Replacing residues in a nanobody against a DNA-binding protein

The target is a DNA-binding protein: MRPKITISIPEPYLPLDEYCRRTGTKMGTARRLIEYGKLPIKPKGDQKKGLVEVNMVALTIRALSGYEVSLEA

The starting nanobody, numbered sequentially along its chain, is: QLQLVESGGGLVQPGGSLRLSCEASGFTFLPLFMGWYRQAPGKQRELVAFILLFGFTGYADSVKGRFTISRDNAKNTVYLQMNSLRPEDTAIYYCAARSLSTSPNDLYWGKGTPVTVSS

Predicted starting complex, target first:
């Protein structure tokens, strides 16, 4: 049985620039992670050069692999 | 290539404080998860505290209010401030990390730093 963690994610999607600011990740590094499929993003219609949003829920689940993660509403 | 180096362990009296550090190197991207585990003689290794790349933290009930985990992403270093230490905190403390570029089930481990809390 995997240990259970309950976590609150108040911002399920975070603009890429804000993600970089909060994590200390350089913008170029974050863009390469997106290109390699390593940084999950919110699907949007193709708005070329539009805003990119990071899927914080998917990232949290990956980060806590080995735990049963429950999201608090 | 991937390496976690712990420091700051030692001998301290009950009620005392220690600060552990863990520097991560060789990771292509900043680790998503960094955490501290501990293992006392005859016991299983247990999670003490963790911190995610975007700042979320968690603690074992036995250390809440006494231990604080923090992270310096520019130095790729995680810290564990341990206050009000008790003899039951005596253990080898291990740093662990998980990266975007590795299997989601794989933790990388340091070699550990011993902490002894004794009169």

Nothing here is measured in a lab: every structure and every effect is a computer prediction.

Round 1 replaces two binder residues in CDR2, with L53D and G58N. The predicted effect on binding is favorable. Leu53 only rests against target Thr23, whereas Asp53 also lies against target Tyr19 and hydrogen bonds to it, a natural pairing of carboxylate and hydroxyl. Asn58 grazes target Ile5 and Thr6, where glycine has no lasting contact, and binder Leu30 now reaches target Thr23. Either replacement could be responsible, and both enter the running best.

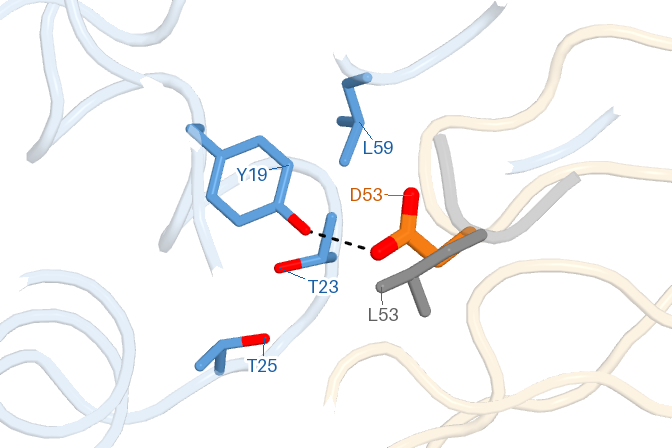
L53D, with the old side chain in gray, the new one in orange, and target Tyr19, Thr23, Thr25 and Leu59 in blue. Each close-up shows one of several predicted models, with close polar atoms joined by dashes; some don't hold up in repeat predictions, and the text doesn't count them.

Round 2 makes L100F in CDR3. According to the prediction, this variant binds the target better than the running best. Phe100 keeps leucine's contacts with target Leu33 and Leu59 and adds target Lys38, so the broad ring probably covers this largely nonpolar patch more fully. Binder Phe29 also meets target Tyr36, and the backbone of binder Pro104 hydrogen bonds to target Ser65. L100F is carried forward.

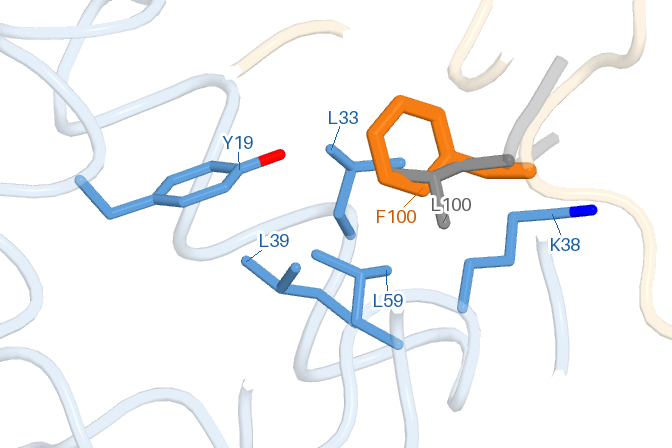
L100F beside target Leu33, Lys38 and Leu59.

Round 3 pairs L32D in CDR1 with F50A in CDR2. The expected effect on affinity is severely detrimental. In the running best, Leu32 sits against target Leu59 and Ala63, and Phe50 against target Ile5 and Leu64. The variant cannot be placed reliably on the target, but a charge at one hydrophobic patch and a missing ring at another are plausible causes.

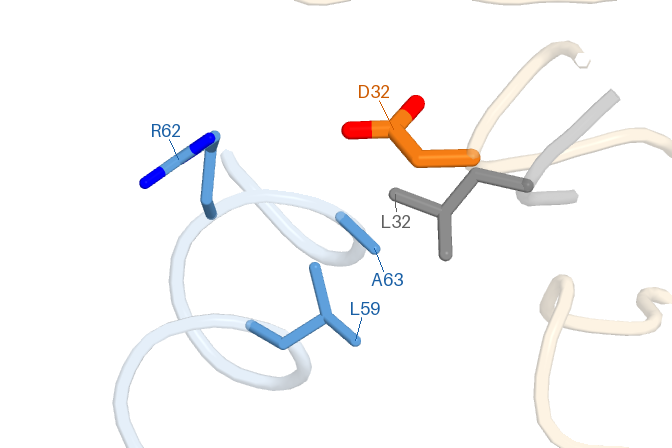
L32D beside target Leu59, Arg62 and Ala63.

Round 4 tries N58I and F100I. In this variant, the binder's modelled hold on the target is much weaker. Ile58 settles against target Ile5, but Ile100 retains only target Leu33 of the ring's three partners. Binder Phe33, Tyr37 and Phe50 also lose contacts with target Leu64, Tyr67 and Ile5 respectively, suggesting a disturbance across the interface.

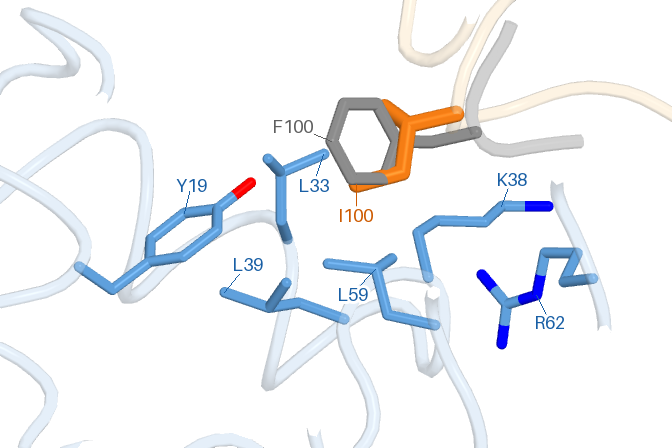
F100I beside target Leu33, Lys38 and Leu59.

Round 5 introduces L52H and D53H in CDR2. Basically, the pair pushes predicted binding sharply downward. Beforehand, Leu52 contacts target Thr60 and Ala63, while Asp53 bonds to target Tyr19. Two adjacent polar rings may fit poorly here, though there is no dependable structure of the variant complex to show it.

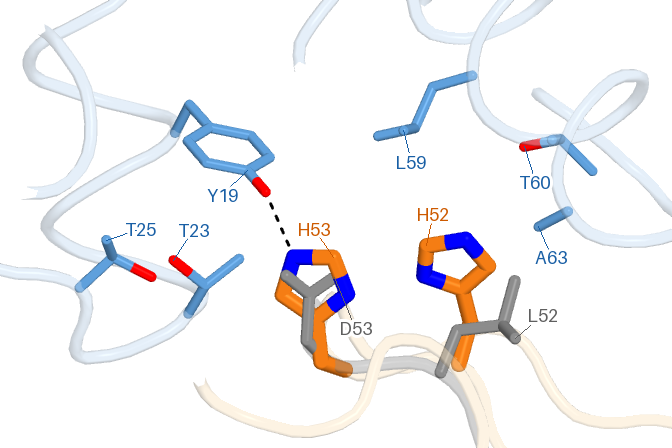
L52H and D53H beside target Tyr19, Thr23, Thr60 and Ala63.

Round 6 combines F56L in CDR2 with P104G in CDR3. Carrying both, the modelled complex appears far more stable than the running best. Phe56 leans on target Ile7, while Leu56 only brushes target Ile7, Ser8 and Ile9. Gly104 gives up proline's backbone hydrogen bond to target Ser65, and binder Phe33 gains target Ala63. These contacts do not readily explain so large a gain, although glycine may let the loop relax. Both replacements are carried forward.

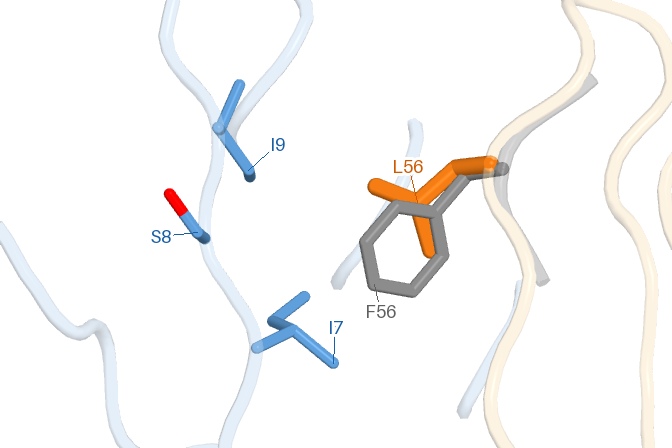
F56L beside target Ile7, Ser8 and Ile9.

Round 7 makes L56V and F100L. The predicted effect on binding is strongly unfavorable. Val56 rests on target Ile7, but Leu100 merely skims target Leu33, Lys38 and Leu59, which the ring holds closely. Binder Phe33 loses target Ala63 too. Looser packing at position 100 fits round 2, though valine may share the blame.

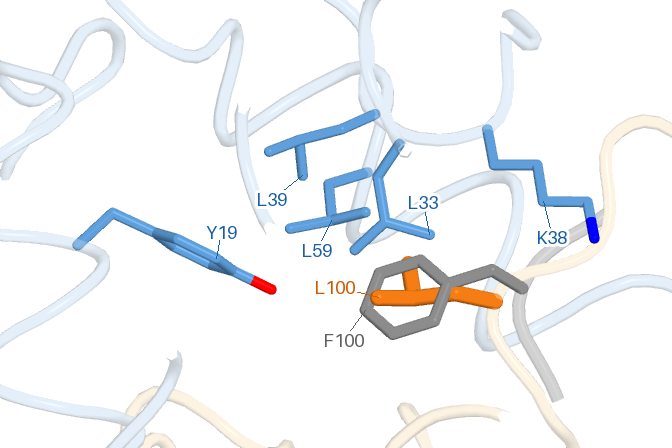
F100L beside target Leu33, Lys38 and Leu59.

Round 8 tests L32F. According to the prediction, this variant binds far worse than the running best. Phe32 keeps target Leu59 and Ala63 and adds target Arg62, and binder Asn73 and Phe100 gain contacts as well. However, binder Arg98 loses its packing and hydrogen bond with target Ser65. The larger ring may shift CDR3, so that added contacts come at the price of more valuable ones.

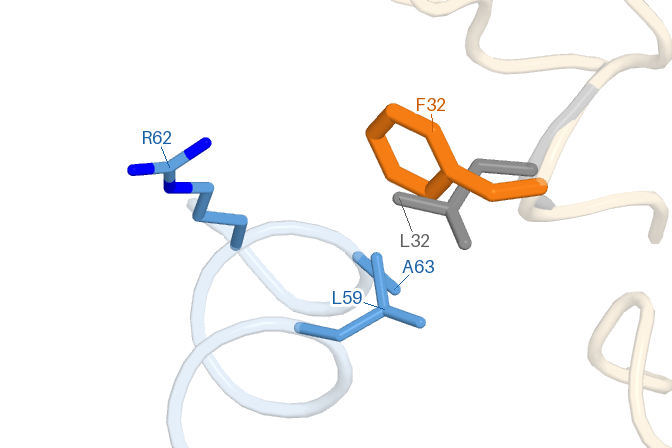
L32F beside target Leu59, Arg62 and Ala63.

Round 9 tests L32K. The expected effect on affinity is detrimental. Lys32 still meets target Ala63 but loses target Leu59, probably because a flexible, charged chain matches this nonpolar surface less well than leucine.

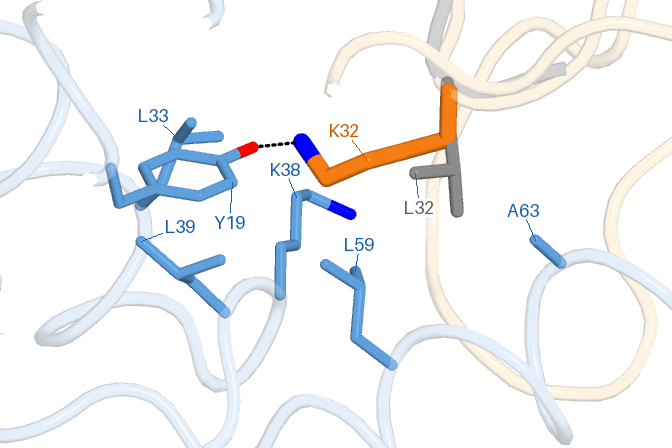
L32K beside target Leu33, Lys38, Leu59 and Ala63.

Round 10 joins D53N with F100L. In this variant, the binder's computed hold on the target is weaker. Asn53 preserves the hydrogen bond to target Tyr19 and the contact with target Thr23, but no longer nestles against the tyrosine. Leu100 again touches the ring's partners only lightly. The two effects cannot be separated here.

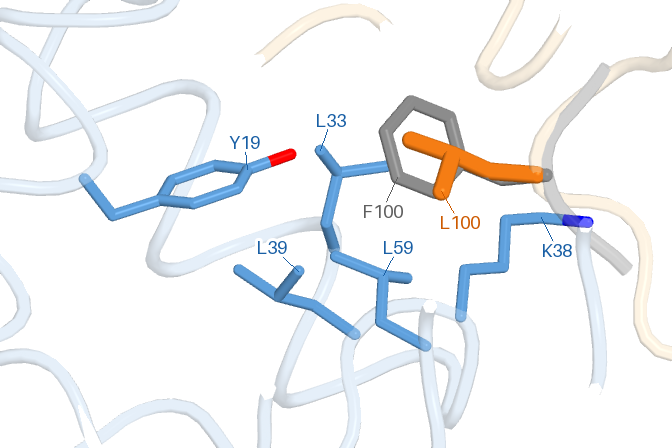
F100L beside target Tyr19, Leu33, Lys38 and Leu59.

Round 11 brings F50Y and L52I. Basically, they push predicted binding downward. Tyr50 keeps phenylalanine's partners, target Ile5 and Leu64, while Ile52 keeps target Ala63 and trades target Thr60 for Leu64. The added hydroxyl or the altered branching may be costly, but the contacts do not say which.

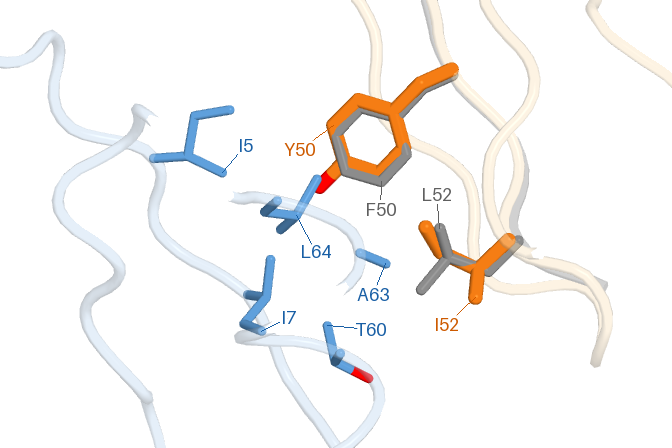
F50Y and L52I beside target Ile5, Thr60, Ala63 and Leu64.

Round 12 makes F33W in CDR1. Carrying it, the modelled complex appears less stable than the running best. Phe33 spans target Ala63 and Leu64, whereas Trp33 reaches only the alanine. The bigger ring presumably cannot sit the same way.

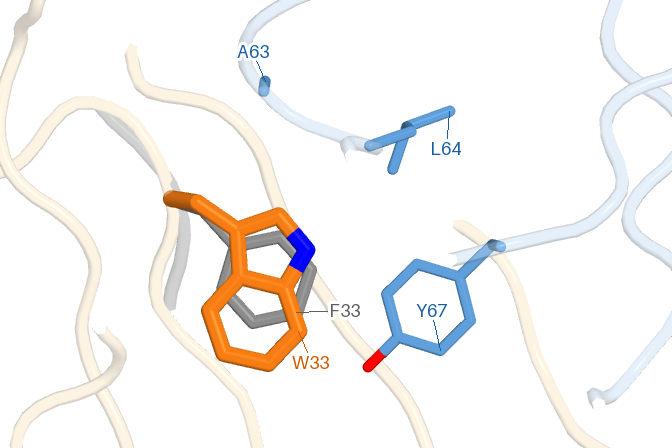
F33W beside target Ala63, Leu64 and Tyr67.

Round 13 pairs D53K with F100S. The predicted effect on binding is highly unfavorable. Lys53 reverses the charge and hydrogen bonds to target Thr25 instead of Tyr19. Small, polar Ser100 leaves target Leu33 and Leu59 and scarcely reaches target Lys38. Binder Arg98 also loses its bond to the backbone of target Ser65, so several losses probably add up.

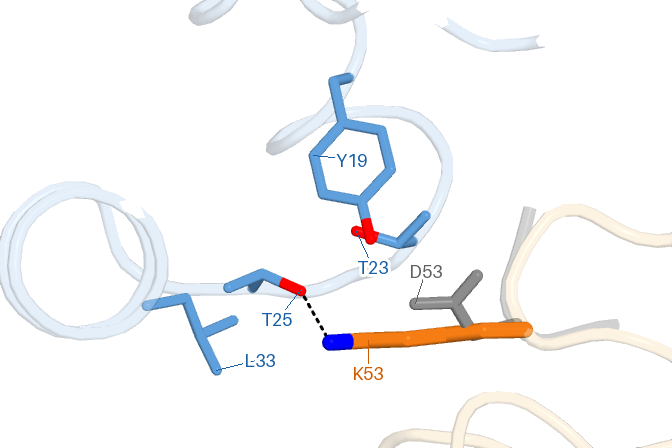
D53K beside target Tyr19, Thr23 and Thr25.

Round 14 tries F100Y and N105S in CDR3. According to the prediction, this variant binds about as well as the running best, which stays in place. Tyr100 retains target Leu33, Lys38 and Leu59 and hydrogen bonds to target Tyr19, while binder Asp53 loses its packing on that tyrosine. Ser105 drops asparagine's faint contact with target Ser65. Keeping an aromatic ring seems to preserve the fit.

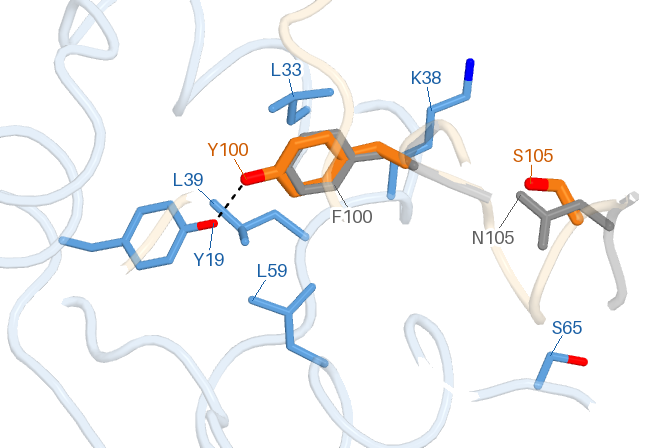
F100Y and N105S beside target Tyr19, Leu33, Lys38, Leu59 and Ser65.

Round 15 makes T102H in CDR3. Essentially no effect on affinity is expected. Like threonine, His102 lies against target Gly37, and it adds hydrogen bonds to the backbone of target Tyr36 and Gly37 and, through its own backbone, to target Arg62. These may merely replace bonds to water. The replacement is not kept.

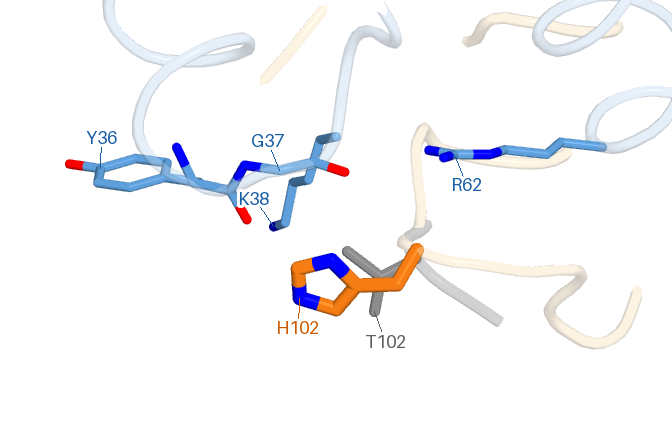
T102H beside target Tyr36, Gly37 and Arg62.

Round 16 tests D53L, restoring the starting residue. In this variant, the binder's predicted hold on the target is weaker. Leu53 keeps target Thr23 but loses both the packing and the hydrogen bond with target Tyr19. Because this replacement stands alone, it supports a contribution from Asp53 itself.

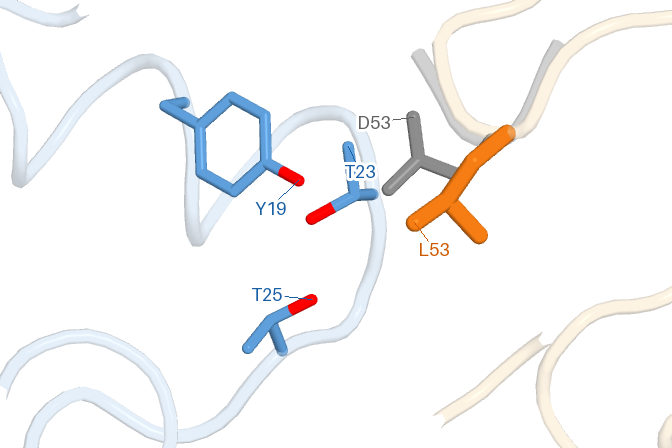
D53L beside target Tyr19, Thr23 and Thr25.

Round 17 combines N58F in CDR2 with R98H in CDR3. Basically, the pair pushes computed binding downward. Phe58 turns a light touch on target Ile5 into firm contact. Arg98 lies along target Ala63 and Ser65 and hydrogen bonds to their backbone, while His98 makes no lasting contact. Histidine is probably too short, though its effect is not isolated.

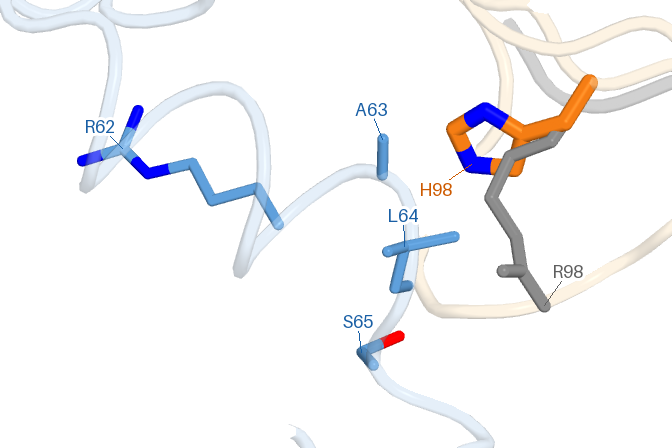
R98H beside target Ala63, Leu64 and Ser65.

Round 18 makes L32I in CDR1 and S101G in CDR3. Carrying both, the modelled complex appears about as stable as the running best. Ile32 keeps target Leu59 and Ala63, and Gly101 keeps serine's bond to target Arg62, which comes from the binder's backbone and needs no side chain. Neither is carried forward.

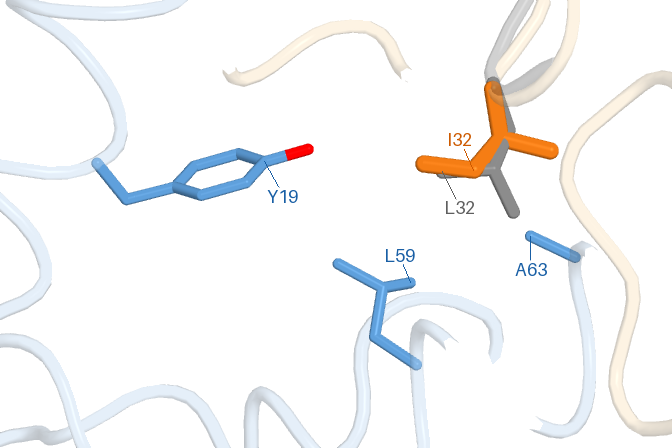
L32I beside target Tyr19, Leu59 and Ala63.

The best design overall carries L53D, F56L, G58N, L100F and P104G, and is predicted to bind far better than the start, with a confidently modelled interface: QLQLVESGGGLVQPGGSLRLSCEASGFTFLPLFMGWYRQAPGKQRELVAFILDFGLTNYADSVKGRFTISRDNAKNTVYLQMNSLRPEDTAIYYCAARSFSTSGNDLYWGKGTPVTVSS

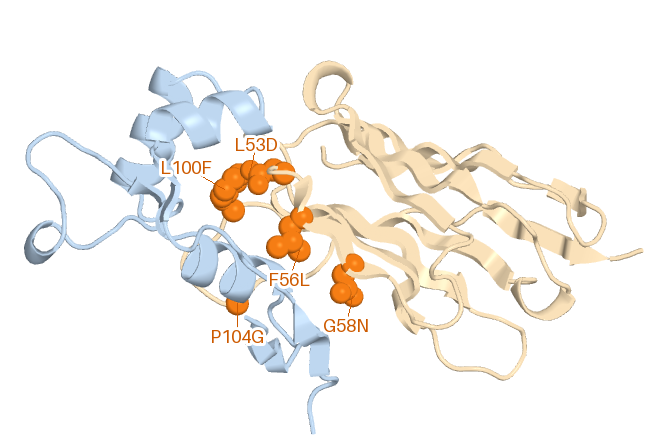
The final complex, with the target in pale blue, the binder in pale orange and side chains that differ from the start as orange spheres.

The predictions favor a binder that covers the target's helical surface around Leu59, Ala63 and Leu64 with closely fitting hydrophobic side chains. On the binder, that means a medium aliphatic residue at 32, leucine at 52, and phenylalanine at 33, 50 and 54. Binder position 100 does best with an aromatic ring spanning target Leu33, Lys38 and Leu59. Around this core, the favored polar links run from binder Asp53 to target Tyr19, and from binder Arg98 to the backbone of target Ala63 and Ser65. Binder Leu56 and Gly104 are favored as a pair despite their light contacts, while positions 101, 102 and 105 seem to tolerate the replacements tried.

The predictions argue against charge or a ring at binder position 32, tryptophan at 33, leucine at 53 and smaller side chains at 100. Variants with histidine or lysine at 53, or without Arg98, also fare poorly, though each carries a second replacement. Preserving the fit of the core appears to matter more than adding contacts.